Designing a minibinder against an MmcQ/YjbR family protein

The target is an MmcQ/YjbR family DNA-binding protein from Actinomycetota.

Target sequence: MGPIEKAIRGSCSDGMRLSTPTGRGEFSIARVDSKGIVLLLGAKEAWTPLPWSCIEGVGAFLAPREWVPIGSKYETTADARTLDGYLKGYMKRATAGWVAAVLERAGVIEIDRSRPARVRLR

Starting minibinder: HKNLSVKELREQIYEVLADLVQPDLSPEEKKRKLEELRRLVLELVKQHGKNPKFGKDLRKMGEKIKVFKYDSPKFDDVINEIIELMNEVFRKSR

Co-folded model of the target and the binder:
């Protein structure tokens, strides 16, 4: 079990609701188990599976960096310098804001809520 | 023989999709899970492919999944496309 998986499974549970980093919306965790996490995103509750390899890879992505922008939900091209760009290697839609909220809840990252919002490993 | 509801098909399709996004599937596991996904999607097409809200998108995916190969170099991209389509189909089926 990777360290981020351990932190998430120790602080998050099925059915938990979280706010986005901007505070303008909520989403929920549908399931947390040995396969990964499943999020229900946005008003449409889009079923979004994230395997632990994806989530643990956020740690590896952030580790050599200091502050990393979350990235724009409106950008259609992956920007490799952002969390959004990393996560688009797993999912074609923007997920970075919701993933950042989960990681913050688990104590894995800090979020600087400046404009643009940025994250780093704790 | 029993027709599965849209809800039951949704649950089974999502469970197979959660397995197919795992990084360490053997080629045999990929093939087997893809065959199960194909069966479920084609059953959804059979039961609901004429639905005016989502039937056209569903039939289009049905044609794609018939020819999709477990060893495709675009496997992960296609699985993610299927997830997004299933999200739209199941949202519209409510």

Every structure and outcome here comes from computation, so the verdicts reflect predicted interfaces rather than measured affinities.

Round 1 tries D19Q in the binder's first helix, and predicted binding is sharply reduced. Asp19 forms a salt bridge with target Lys35, whereas the variant cannot be placed on the target with confidence. Glutamine can hydrogen bond but has no charge, so the lost attraction is a likely cause. The starting design remains the current lead.

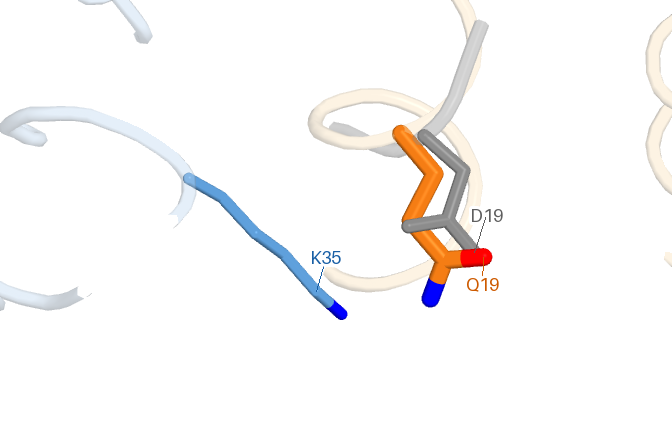
D19Q beside target Lys35, with the old side chain in gray, the new one in orange and the target in blue. These views use one predicted model apiece and draw its polar contacts as dashes; some don't hold up in repeat predictions, and the text doesn't count them.

Round 2 makes I83V in the fourth helix, and the modelled interface deteriorates. Ile83 rests against target Trp47 and Pro49; with valine, the binding arrangement becomes uncertain. Valine is also branched and hydrophobic but is one carbon smaller, which may leave this patch underfilled.

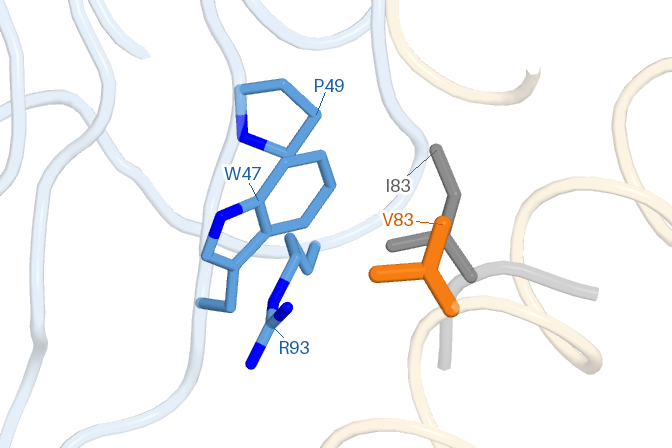
I83V with target Trp47, Pro49 and Arg93.

Round 3, N80V in the same helix, leaves predicted binding essentially unchanged. Asn80 hydrogen bonds to the backbone of target Tyr90, while valine leans on target Met91 and Arg93. Binder Arg94 also loses its hydrogen bond to the backbone of target Lys44. The new packing may roughly offset these losses, and the substitution is not kept.

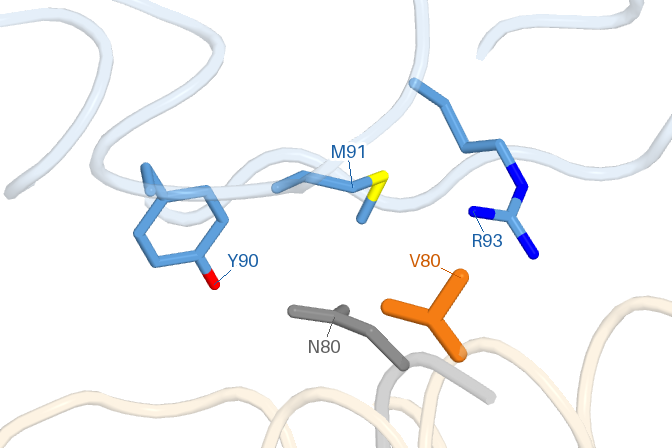
N80V with target Tyr90, Met91 and Arg93.

In round 4, Y14T in the first helix comes out behind in the prediction. Both side chains touch target Trp47, but threonine probably covers less of the indole than a tyrosine ring does. Elsewhere, target Lys44 gains a salt bridge with binder Glu88 and loses its backbone hydrogen bond with binder Arg94. Tyr14 stays.

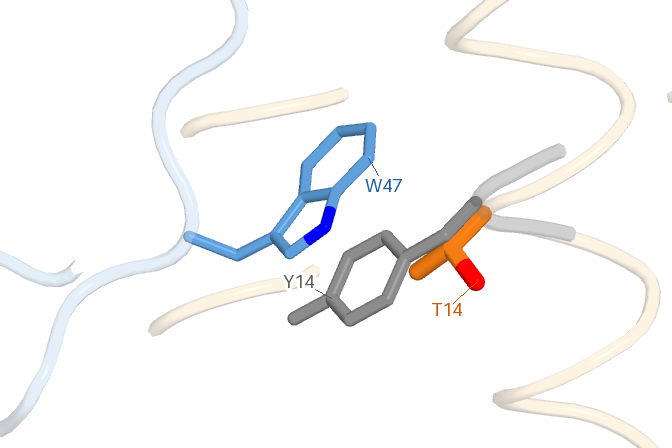
Y14T with target Trp47.

Round 5 puts E84K in the fourth helix, and the modelled interface deteriorates badly. Glu84 lies against target Arg93 and forms a salt bridge with it; the lysine variant yields no reliable complex. Reversing the charge plausibly turns that attraction into repulsion.

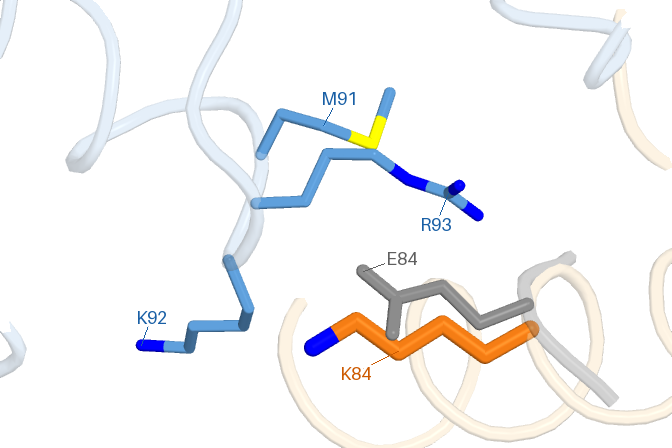
E84K laid onto the earlier design's pose, with target Met91, Lys92 and Arg93.

Round 6 tests Q22W, in the loop after the first helix, and predicted binding is greatly reduced. Gln22 sits against target Lys35 and hydrogen bonds to its backbone. The variant's position on the target is unresolved, but a bulky indole may be a poor replacement for a slim, flexible amide here.

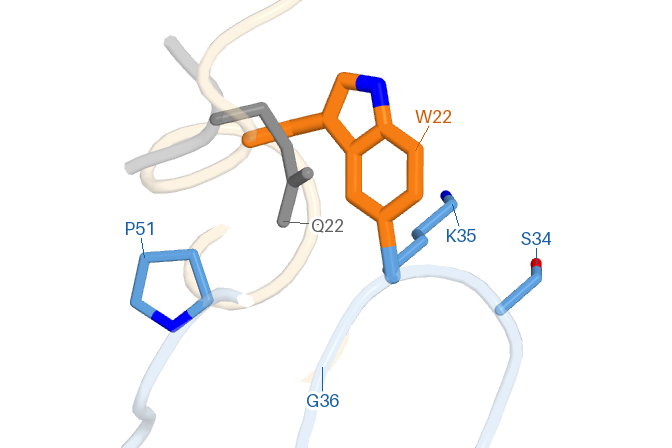
Q22W with target Ser34, Lys35, Gly36 and Pro51.

Round 7 brings L17F to the first helix and comes out far behind in the prediction. Leu17 contacts target Trp47, and phenylalanine leaves no dependable arrangement to inspect. Since both are hydrophobic, shape seems to matter: a rigid ring may not fit where leucine does.

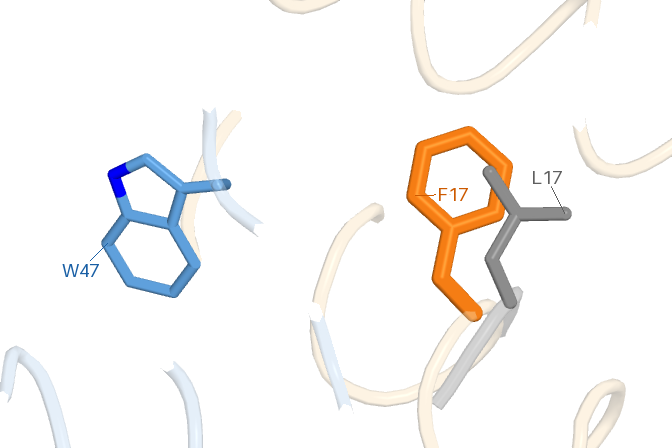
L17F with target Trp47.

With N80Q in round 8, the modelled interface improves. The longer amide gives up the hydrogen bond to the backbone of target Tyr90 and settles against target Met91. Meanwhile binder Arg94 loses both its hydrogen bond to target Lys44 and its salt bridge with target Glu45. These contacts do not readily explain the gain, especially as valine also reaches Met91 without benefit. The N80Q design becomes the current lead.

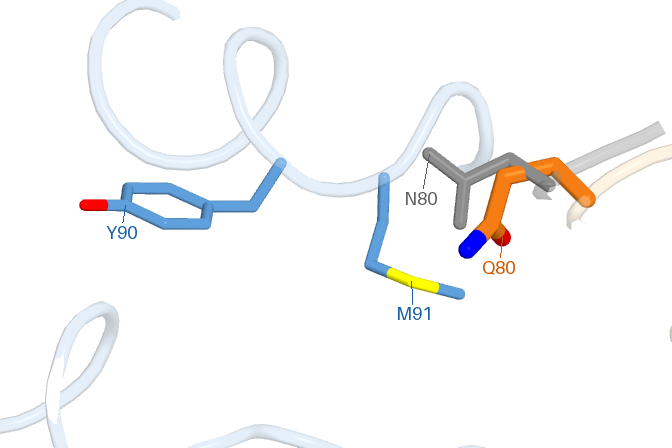
N80Q with target Tyr90 and Met91.

Round 9 adds V21D at the end of the first helix, and predicted binding is heavily reduced. Val21 meets the nonpolar rings of target Pro49 and Pro51, while the variant has no trustworthy placement. Aspartate would probably have to shed water there without finding a compensating charge.

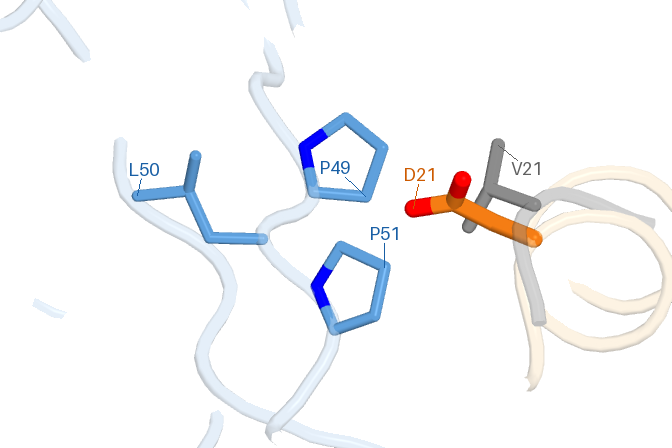
V21D laid onto the earlier design's pose, with target Pro49, Leu50 and Pro51.

In round 10, the loop substitution P23Y comes out far behind in the prediction. Pro23 touches target Ser53, and with tyrosine the complex is no longer confidently modelled. Proline's restricted backbone may hold the loop in shape, or tyrosine may simply be too large; this result cannot separate the two.

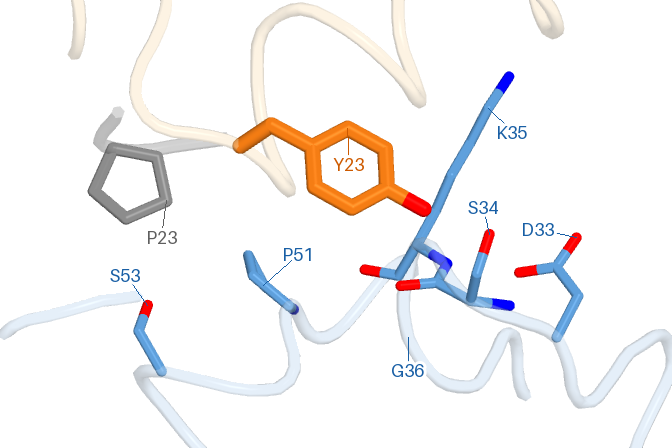
P23Y laid onto the earlier design's pose, with target residues including Lys35, Pro51 and Ser53.

Round 11 places A18W in the first helix, and predicted binding is improved. Alanine touches only target Trp47. Tryptophan keeps that contact, spreads across target Arg31, Lys35, Gly36, Ile37, Val38 and Pro49, and hydrogen bonds to target Asp33. The indole appears to fill space that alanine leaves empty, with its ring NH finding a polar partner.

That apparently outweighs the losses nearby: binder Glu15 and Gln22 give up their salt bridge and backbone hydrogen bond, respectively, to target Lys35, and binder Val21 parts from target Pro51. The current lead is now A18W+N80Q.

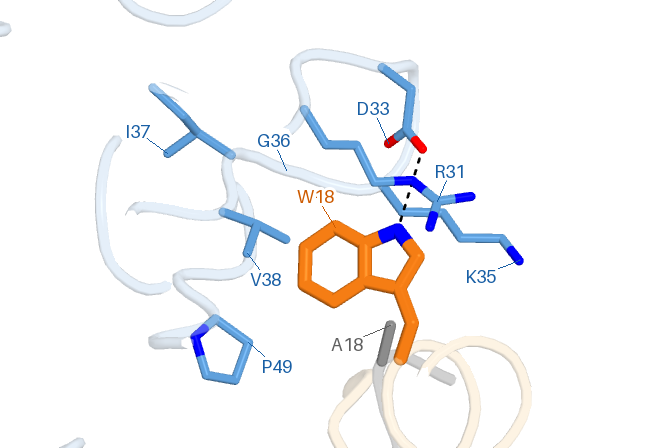
A18W with target Arg31, Asp33, Lys35, Gly36, Ile37, Val38 and Pro49.

Round 12 tries L17R, and the modelled interface deteriorates severely. Leucine's contact with target Trp47 gives way to a complex too uncertain to interpret. Together with the phenylalanine result, this suggests the position suits a moderately sized aliphatic side chain better than a larger one, whether aromatic or charged.

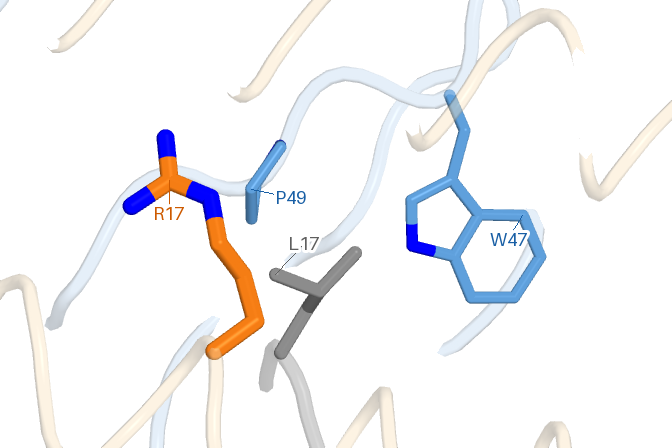
L17R with target Trp47 and Pro49.

Round 13, Q80D, comes out about level in the prediction. In the current lead Gln80 only grazes target Met91, while aspartate forms a salt bridge with target Arg93. The cost of displacing water from the charges may cancel their attraction. Gln80 is retained.

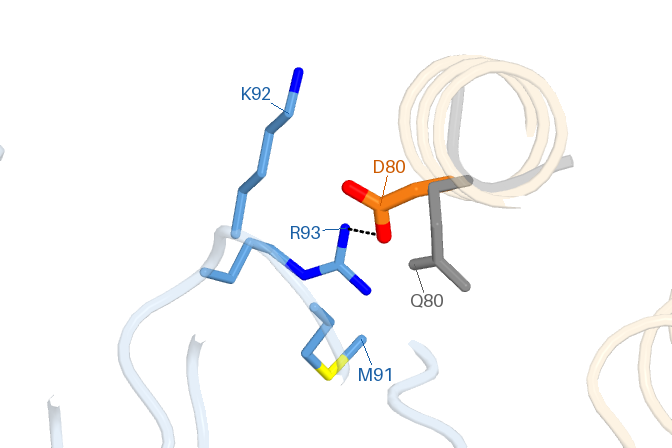
Q80D with target Met91, Lys92 and Arg93.

Round 14 makes D77E in the fourth helix, and predicted binding is effectively unchanged. Asp77 has only marginal contact with target Lys92 in this model, and the longer glutamate lies along it and forms a salt bridge. Either acid may supply much the same attraction, and Asp77 stays.

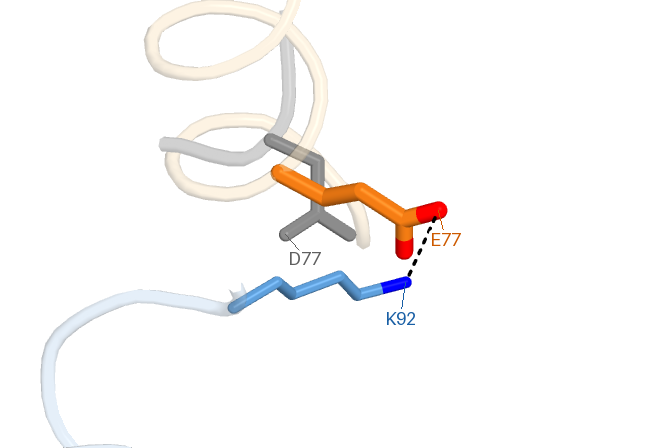
D77E with target Lys92.

In round 15, Q22L reduces predicted binding. Leucine keeps glutamine's contact with target Lys35 and adds target Pro51. Binder Trp18 also picks up Pro51, but loses touch with target Arg31 and Ile37 and drops its hydrogen bond to target Asp33. The substitution may therefore gain local packing at the cost of unsettling a valuable neighbour. Gln22 is kept.

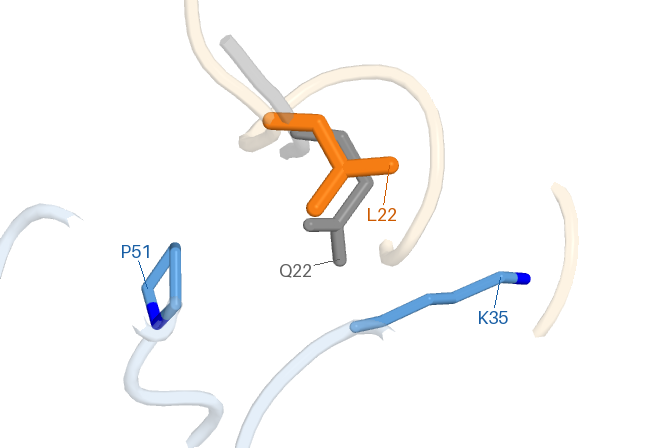
Q22L with target Lys35 and Pro51.

Round 16 introduces R91Y in the fourth helix, and the modelled interface improves greatly. Arg91 lies against target Lys44, bringing like charges together. Tyrosine preserves the contact without the positive charge, so the likely benefit is relief from repulsion, with a flat ring for the lysine's hydrocarbon stem to rest on. The substitution is carried forward.

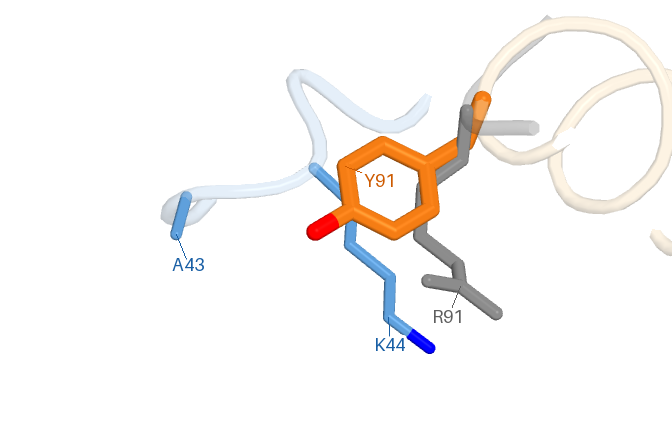
R91Y with target Ala43 and Lys44.

The best design overall is A18W+N80Q+R91Y, which has a confidently modelled interface and comes out far ahead of the start in the prediction.

Final sequence: HKNLSVKELREQIYEVLWDLVQPDLSPEEKKRKLEELRRLVLELVKQHGKNPKFGKDLRKMGEKIKVFKYDSPKFDDVIQEIIELMNEVFYKSR

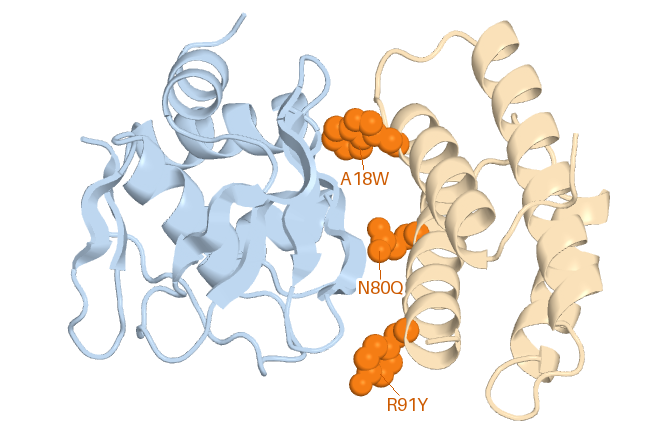
The whole final complex, with the target in pale blue, the binder in pale orange and the side chains changed by A18W+N80Q+R91Y as orange spheres.

For this target, the predictions favor a closely fitted hydrophobic surface around its Trp47 and Pro49. On the binder, that means an aromatic Tyr14, aliphatic Leu17, Val21 and Ile83, and a large Trp18 that also hydrogen bonds to target Asp33. Binder Asn87 hydrogen bonds to the backbone of target Trp47, although no substitution tests its importance.

Around that patch, they favor acids facing the target's basic residues, most clearly binder Asp19 opposite Lys35 and binder Glu84 opposite Arg93, and a neutral tyrosine at binder position 91 beside target Lys44. The binder's loop does best with Gln22 and Pro23 among the residues tried. Binder position 77 accepts either acid, and position 80 is fairly tolerant, with glutamine ahead of asparagine and aspartate about level with glutamine.

The predictions argue against shrinking binder residues 14 or 83, enlarging 17, putting an acid at 21, placing bulky rings in the loop, removing the charge at 19, or setting a positive charge against target Lys44 or Arg93.